A binder for this target has to satisfy two kinds of surface at once. Greasy patches of methionine, valine, isoleucine and alanine call for nonpolar side chains that shed water, while the acidic and basic groups scattered among them penalize any buried charge left without a partner. The target was an SRPBCC family protein from a Gammaproteobacteria bacterium, a member of a fold known for enclosing a deep, largely nonpolar cavity. The binder was a 63-residue minibinder with two helices and a short tail at its C-terminal end.

Every effect described here was judged by how a structure prediction model scored the interface, and the structures were modelled too; nothing was measured in a laboratory.

Target sequence: MQSIRLEQELACPASAVWEIVSDVCRSDWVPMVDAIALDGDVRSFEMAGVGSIQERILEVDHDALRLRYSAISTPANIEHHLATICIVPDGDSCVLQWTTEIAPDQYADTVRGGMQLSIAELRKVLEP

Starting binder sequence: QEELSEEERAEIFEEVMRIYEEMAELRRERRKVRSEEAEREISSRLAYLNKKLEELNYLVLIF

On the target, the site brought together a loop containing Asp28, Pro31, Met32, Val33 and Asp34, strand residues such as Val50, Ile53 and His81, and one face of a helix running from Gln106 to Lys124. The model had no trustworthy placement for the starting binder, so its contacts could not be read. It served as the first current lead, and each design below changed one or two residues of whichever lead stood at the time.

The first design carried the mutation R27F, in the middle of the binder's first helix. It replaced a long, positively charged side chain with a flat, nonpolar ring. The mutant was predicted to bind far better, and it became the current lead. The model now placed the binder with confidence, with Phe27 against the target's Met32, Val33, Asp34 and Ala48. A likely reason is that an aromatic ring suits the nonpolar part of this patch better than a charged chain does.

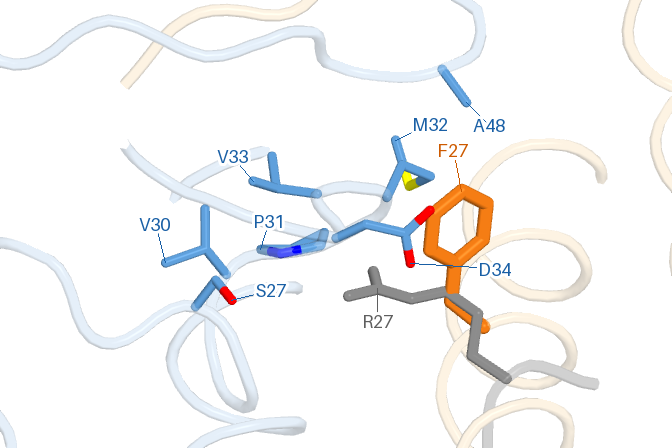
R27F, with the old binder side chain in gray, the new one in orange and target residues including Met32, Val33, Asp34 and Ala48 in blue. Dashes in these pictures mark polar contacts in a single prediction; the text goes by what most predictions agree on, which may be fewer bonds.

The next design changed the same position again, with F27L. Phe27 was covering the target's Met32, Val33, Asp34 and Ala48, and leucine is also nonpolar but smaller and without a ring. This mutation was predicted to be severely harmful, and the current lead stayed in place. The confident placement disappeared, leaving no contacts to compare. Since leucine keeps the greasy character, the loss probably reflects the missing breadth of the aromatic ring.

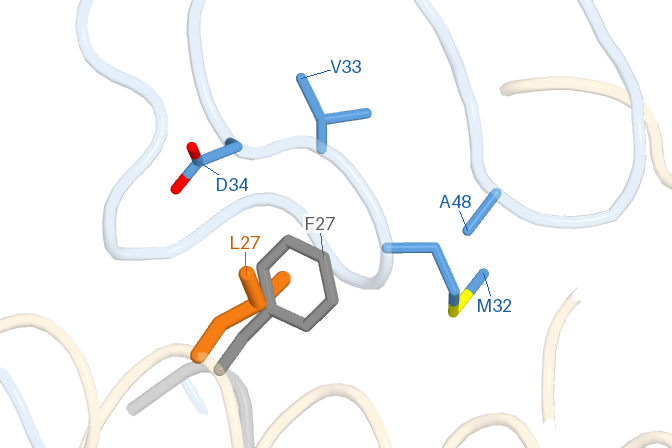
F27L, shown with the target's Met32, Val33, Asp34 and Ala48.

Two mutations on the first helix came together in the following design, M17L and R28N. Met17 rested on the target's Gly113. Arg28 formed a salt bridge with the target's Glu121, while also lying against Lys124, whose charge is the same as its own. The pair was strongly disfavored by the calculation and was not carried forward. Again the model could not settle on a placement. Losing the positive charge that faced Glu121 may have contributed, but the two mutations were never separated, so neither can be blamed alone.

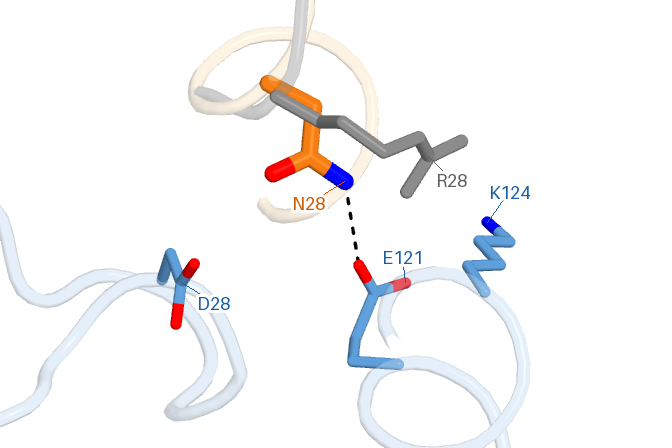
R28N, shown with the target's Asp28, Glu121 and Lys124.

Another pair followed: Y20F on the first helix and L61V in the tail. Tyr20 sat against the target's Met32, and Leu61 touched Thr110 and Gly114 on the target's helix. With both changes the binder was predicted to bind better, and it became the current lead. Phe20 kept its contact with Met32, while Val61 moved to Ile78, Tyr107 and Val111. Nearby, binder Ile62 gained Ile53 but gave up Ile78, and Val60 and Phe63 each lost a contact. Dropping a hydroxyl beside a nonpolar methionine and fitting a more compact side chain into the tail are both plausible sources of the gain, which this design could not divide between them.

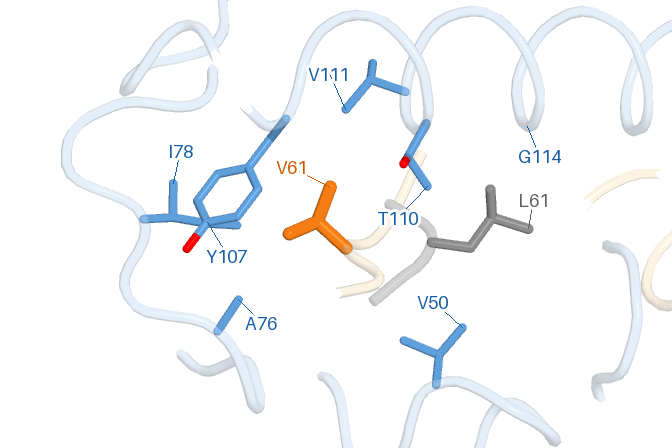
L61V, shown with target residues including Ile78, Tyr107, Thr110, Val111 and Gly114.

L59V came next, also in the tail. Leu59 lay against the target's Tyr107, and valine is a shorter nonpolar replacement. The mutation was predicted to be harmless, with no real change in either direction, so the current lead stayed as it was. Val59 still met Tyr107, and the neighboring binder residue Tyr58 picked up a hydrogen bond to the target's Thr110. One nonpolar side chain seems to have done the work of the other.

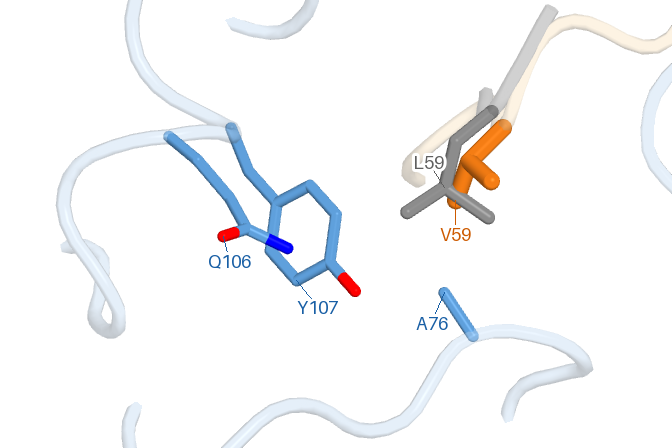
L59V, shown with the target's Ala76, Gln106 and Tyr107.

With F27E, a negative charge was tried where Phe27 covered the target's Met32, Val33, Asp34 and Ala48. The mutant was predicted to bind far worse, and the lead did not change. No reliable placement remained. Glutamate lacks the ring and would bring a negative charge toward Asp34, which is negative as well, so both features probably counted against it.

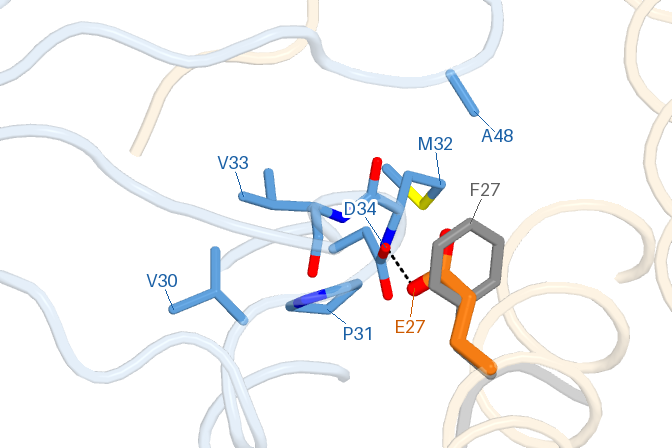
F27E, shown with target residues including Met32, Val33, Asp34 and Ala48.

Attention then moves three residues along the helix, to R30Y. Arg30 made a salt bridge with the target's Asp34, and tyrosine offers a ring and a hydroxyl but no positive charge. The calculation disfavored this mutation heavily, and the current lead was kept. Tyr30 held no steady contact with the target, and two contacts elsewhere went too: binder Met23 with Ala48, and binder Val61 with Ile78. The simplest reading is that Asp34 was left without its charged partner.

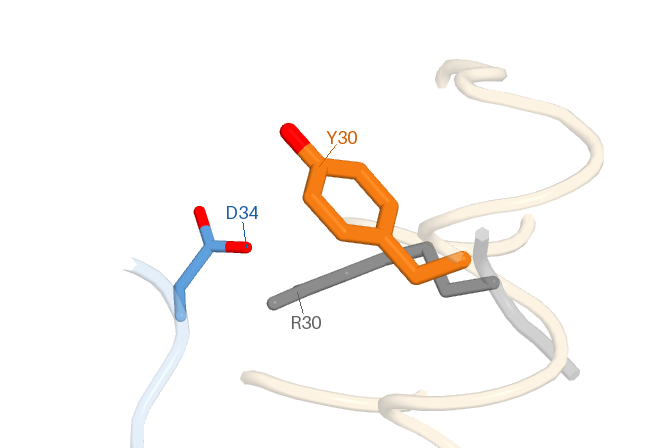
R30Y, shown with the target's Asp34.

The next design joined E21R on the first helix to I62L in the tail. Glu21 made only a marginal contact with the target's Leu117, whereas Ile62 touched Ile53, Ala71, Thr74 and His81. The combination was favored by the calculation and became the current lead. Arg21 now lay properly against Leu117, and Leu62 shifted to Met47, Val50, Thr110 and Gly114. Val61, unchanged itself, gained hydrogen bonds from its backbone to Thr110 and to the backbone of Val111, while Phe63 lost contacts with Pro31, Met47 and Gly114. The longer carbon chain of arginine may cover Leu117 better, but how much each mutation contributed remains unknown.

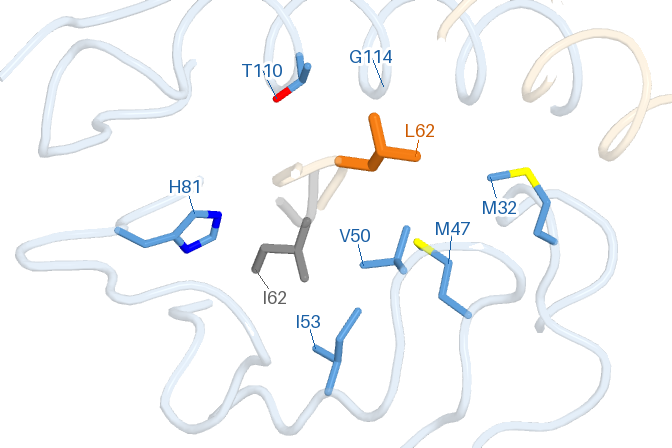
I62L, shown with target residues including Met47, Val50, Thr110 and Gly114.

R21L and F27A were then tried together. Arg21 was resting on the target's Leu117, and Phe27 still covered Met32, Val33, Asp34 and Ala48. This double mutant was predicted to bind far worse, so the lead carried on unchanged. The model lost its confident placement. Alanine removes nearly all of the nonpolar surface that phenylalanine supplied, which probably mattered, though the part played by R21L cannot be read from this design.

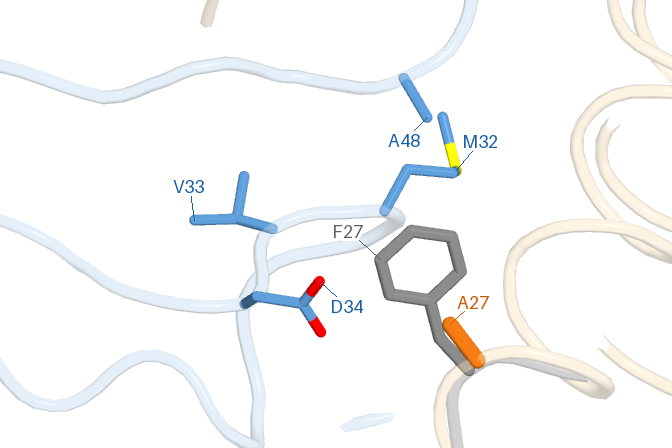
F27A, laid onto the earlier design's pose, with the target's Met32, Val33, Asp34 and Ala48.

V61L restored the original leucine in the tail, this time as a lone mutation. Val61 touched the target's Ile78, Tyr107 and Val111, and its backbone was hydrogen bonded to Thr110 and to the backbone of Val111. The mutant was predicted to bind worse, and the current lead held. Leu61 reached Thr74, Ile78 and Val111, but both backbone hydrogen bonds were gone, and Phe63 exchanged Ile53 and Ala71 for Val30, Met47 and Trp98. The bulkier side chain may have pushed the tail out of its favored position.

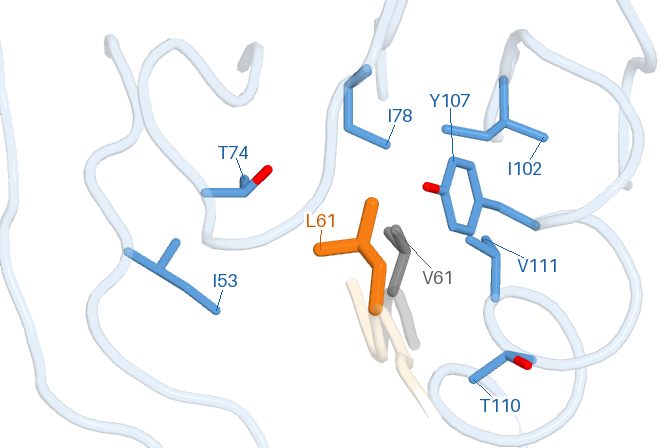
V61L, shown with target residues including Thr74, Ile78, Tyr107, Thr110 and Val111.

Positions 21 and 27 changed together once more, as R21E and F27I. The contacts at stake were the same: Arg21 with the target's Leu117, and Phe27 with Met32, Val33, Asp34 and Ala48. The pair was predicted to be very harmful and was dropped. No dependable placement survived. Isoleucine is nonpolar but has no ring, which fits the earlier result with leucine; the effect of R21E stays hidden behind it.

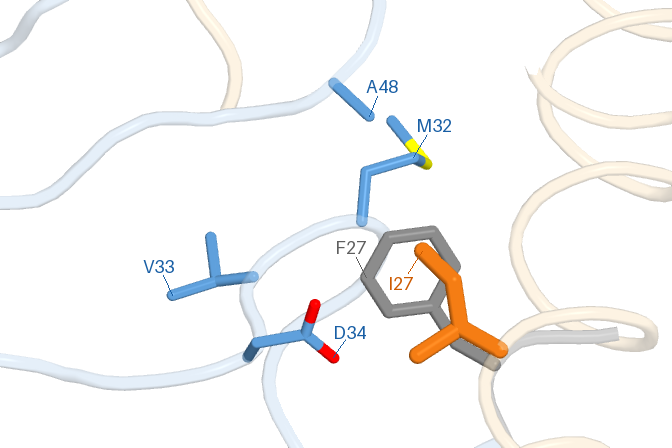
F27I, shown with the target's Met32, Val33, Asp34 and Ala48.

The second helix had its turn with L53E. Leu53 sat against the target's Gly49, and glutamate exchanged a greasy side chain for a charged one. The calculation neither favored nor disfavored the change to any real degree, and the current lead remained. Glu53 still rested on Gly49. Glycine has no side chain to bury or repel, which may be why the swap cost so little.

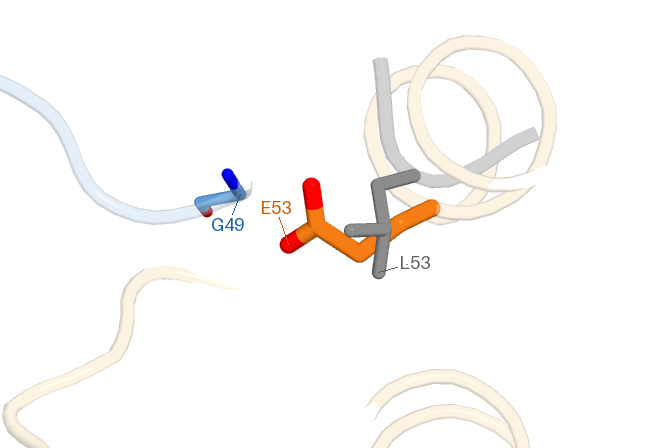
L53E, shown with the target's Gly49.

R31Q and L59K were then made in one design. Arg31 lay against the target's Asp28, and its side chain was hydrogen bonded to the backbones of Ser27 and Val33. Leu59, in the current lead's pose, touched Ala76. Together the mutations were predicted to make binding far worse, and they were not kept. Gln31 only grazed Asp28, Lys59 only grazed Tyr107, and binder Ala24 and Phe63 lost contacts as well. Glutamine has no positive charge to offer Asp28, and lysine brings a charge to a spot that had held a nonpolar side chain; either could underlie the drop.

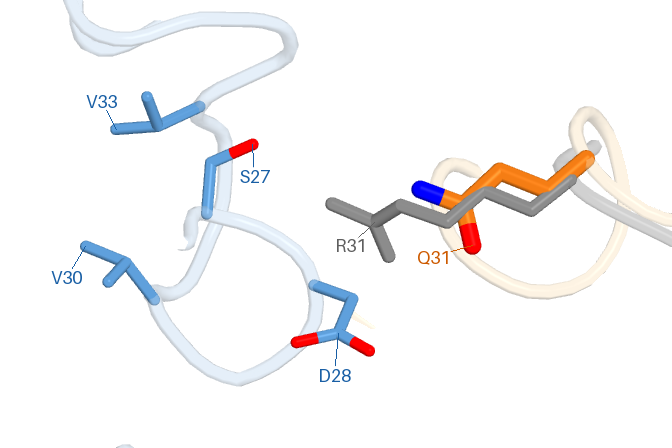
R31Q, shown with the target's Ser27, Asp28, Val30 and Val33.

L59M returned to the tail alone, replacing the leucine that touched the target's Ala76 with a longer, more flexible nonpolar side chain. It was predicted to be harmless, about level with the lead, which therefore stayed. Met59 touched Pro75, Ala76 and Tyr107, while Arg31 lost its hydrogen bond to the backbone of Ser27. The extra contacts brought no clear predicted benefit, perhaps because a flexible chain gives up freedom when it settles.

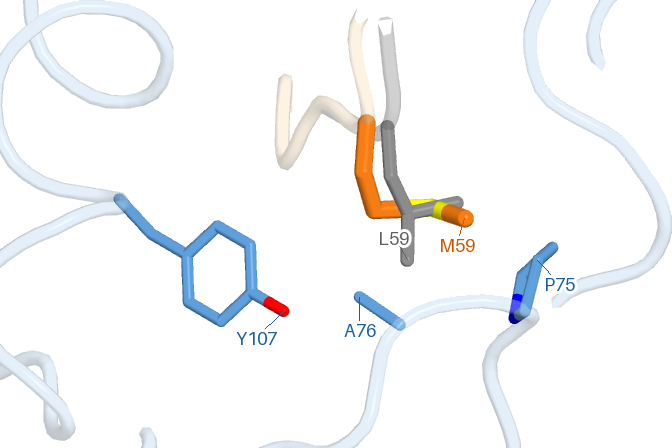
L59M, shown with the target's Pro75, Ala76 and Tyr107.

F13E and A24L altered the first helix at two points. Phe13 lay on the target's Asp109 and Thr110, and the small Ala24 fitted against Pro31, Leu117 and Glu121. The calculation strongly disfavored the pair, and the lead was unchanged. The confident placement was lost. Glutamate would set a negative charge near the negative Asp109, and leucine would need more room than alanine, but the design does not show which problem dominated.

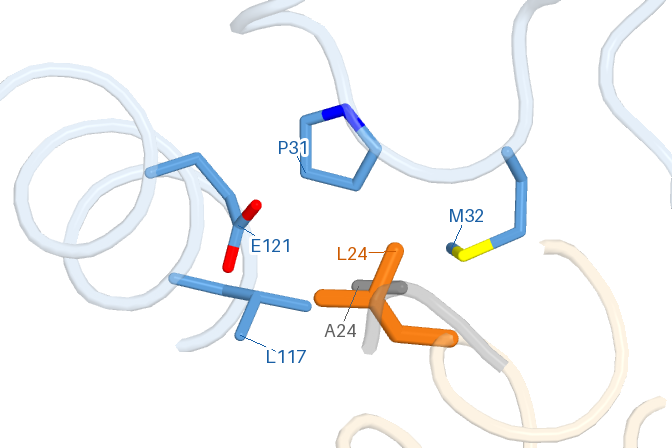
A24L, shown with the target's Pro31, Met32, Leu117 and Glu121.

L59P put the most rigid of the amino acids into the tail, in place of the leucine touching the target's Ala76. This mutant was predicted to bind better and became the current lead. Pro59 met Tyr107 instead, and the neighboring Tyr58 gained a hydrogen bond to Asp109 and lay against it. Proline restricts the backbone, so it may have helped hold the tail in a suitable shape, something neither valine nor methionine would do in the same way.

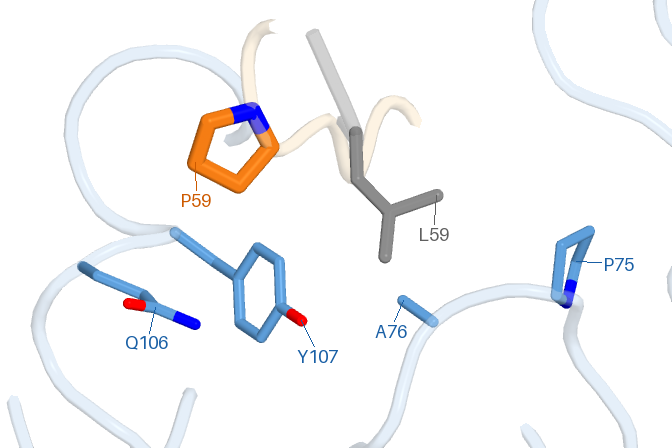
L59P, shown with the target's Pro75, Ala76, Gln106 and Tyr107.

R30M revisited the salt bridge between binder Arg30 and the target's Asp34, substituting a long, uncharged side chain. It was predicted to be gravely harmful, and the lead stood. Met30 found no steady partner on the target. Leu62 gained Ile78, but Phe13 and Val60 each lost Thr110, and Phe20 lost Val50. Methionine has length without charge, so the result again suggests that Asp34 needs a positive partner.

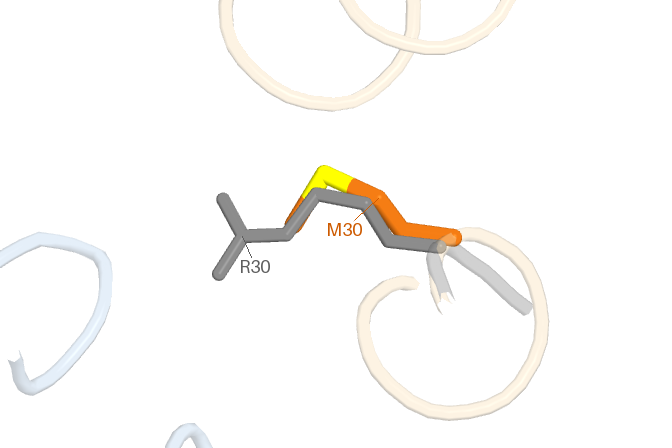
R30M, with the old binder laid onto the new pose and no target residue close enough to be drawn.

The best design overall was therefore the one that reached the lead with L59P. It combined R27F, Y20F, L61V, E21R, I62L and L59P, and was predicted to bind far better than the starting binder.

Final binder sequence: QEELSEEERAEIFEEVMRIFREMAELFRERRKVRSEEAEREISSRLAYLNKKLEELNYPVVLF

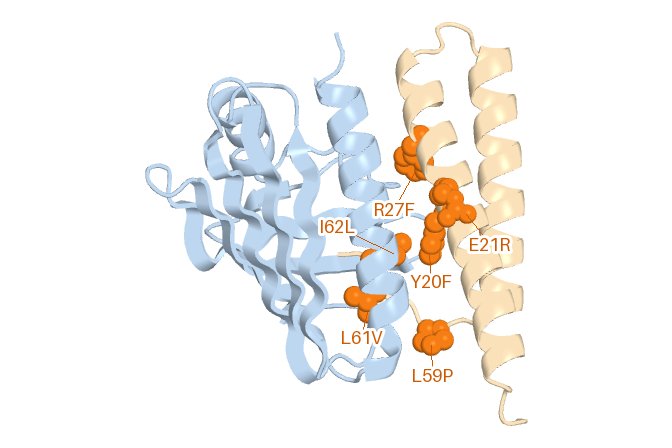
The whole final complex, with the target in pale blue, the binder in pale orange and the side chains that differ from the start as orange spheres.

Taken together, the predictions favor a binder whose first helix presents an aromatic ring at position 27 to the target's Met32, Val33, Asp34 and Ala48. Phenylalanine was the only residue tried there that held up: leucine and glutamate failed alone, and alanine and isoleucine failed in pairs. Tyrosine and tryptophan were not tried. Position 30 calls for a positive charge facing Asp34, since both uncharged replacements were strongly disfavored on their own. Arg28, near Glu121, and Arg31, near Asp28, look worth keeping for similar reasons, but each was tested only alongside another mutation.

In the tail, the predictions favor compact valine over leucine at position 61, where the backbone can bond to Thr110 and Val111. Position 59 accepted several nonpolar residues and did best with proline; lysine there remains doubtful, because it was tried only with R31Q. Phe20, Arg21 and Leu62 arrived in favored pairs, so their separate worth is unsettled. Phe13 and Ala24 are sensibly left alone, although only their joint replacement was tested. Position 53, over Gly49, appears free to vary.

What to avoid follows from the same chemistry: a smaller or charged side chain at position 27, an uncharged one opposite Asp34, and extra bulk at position 61.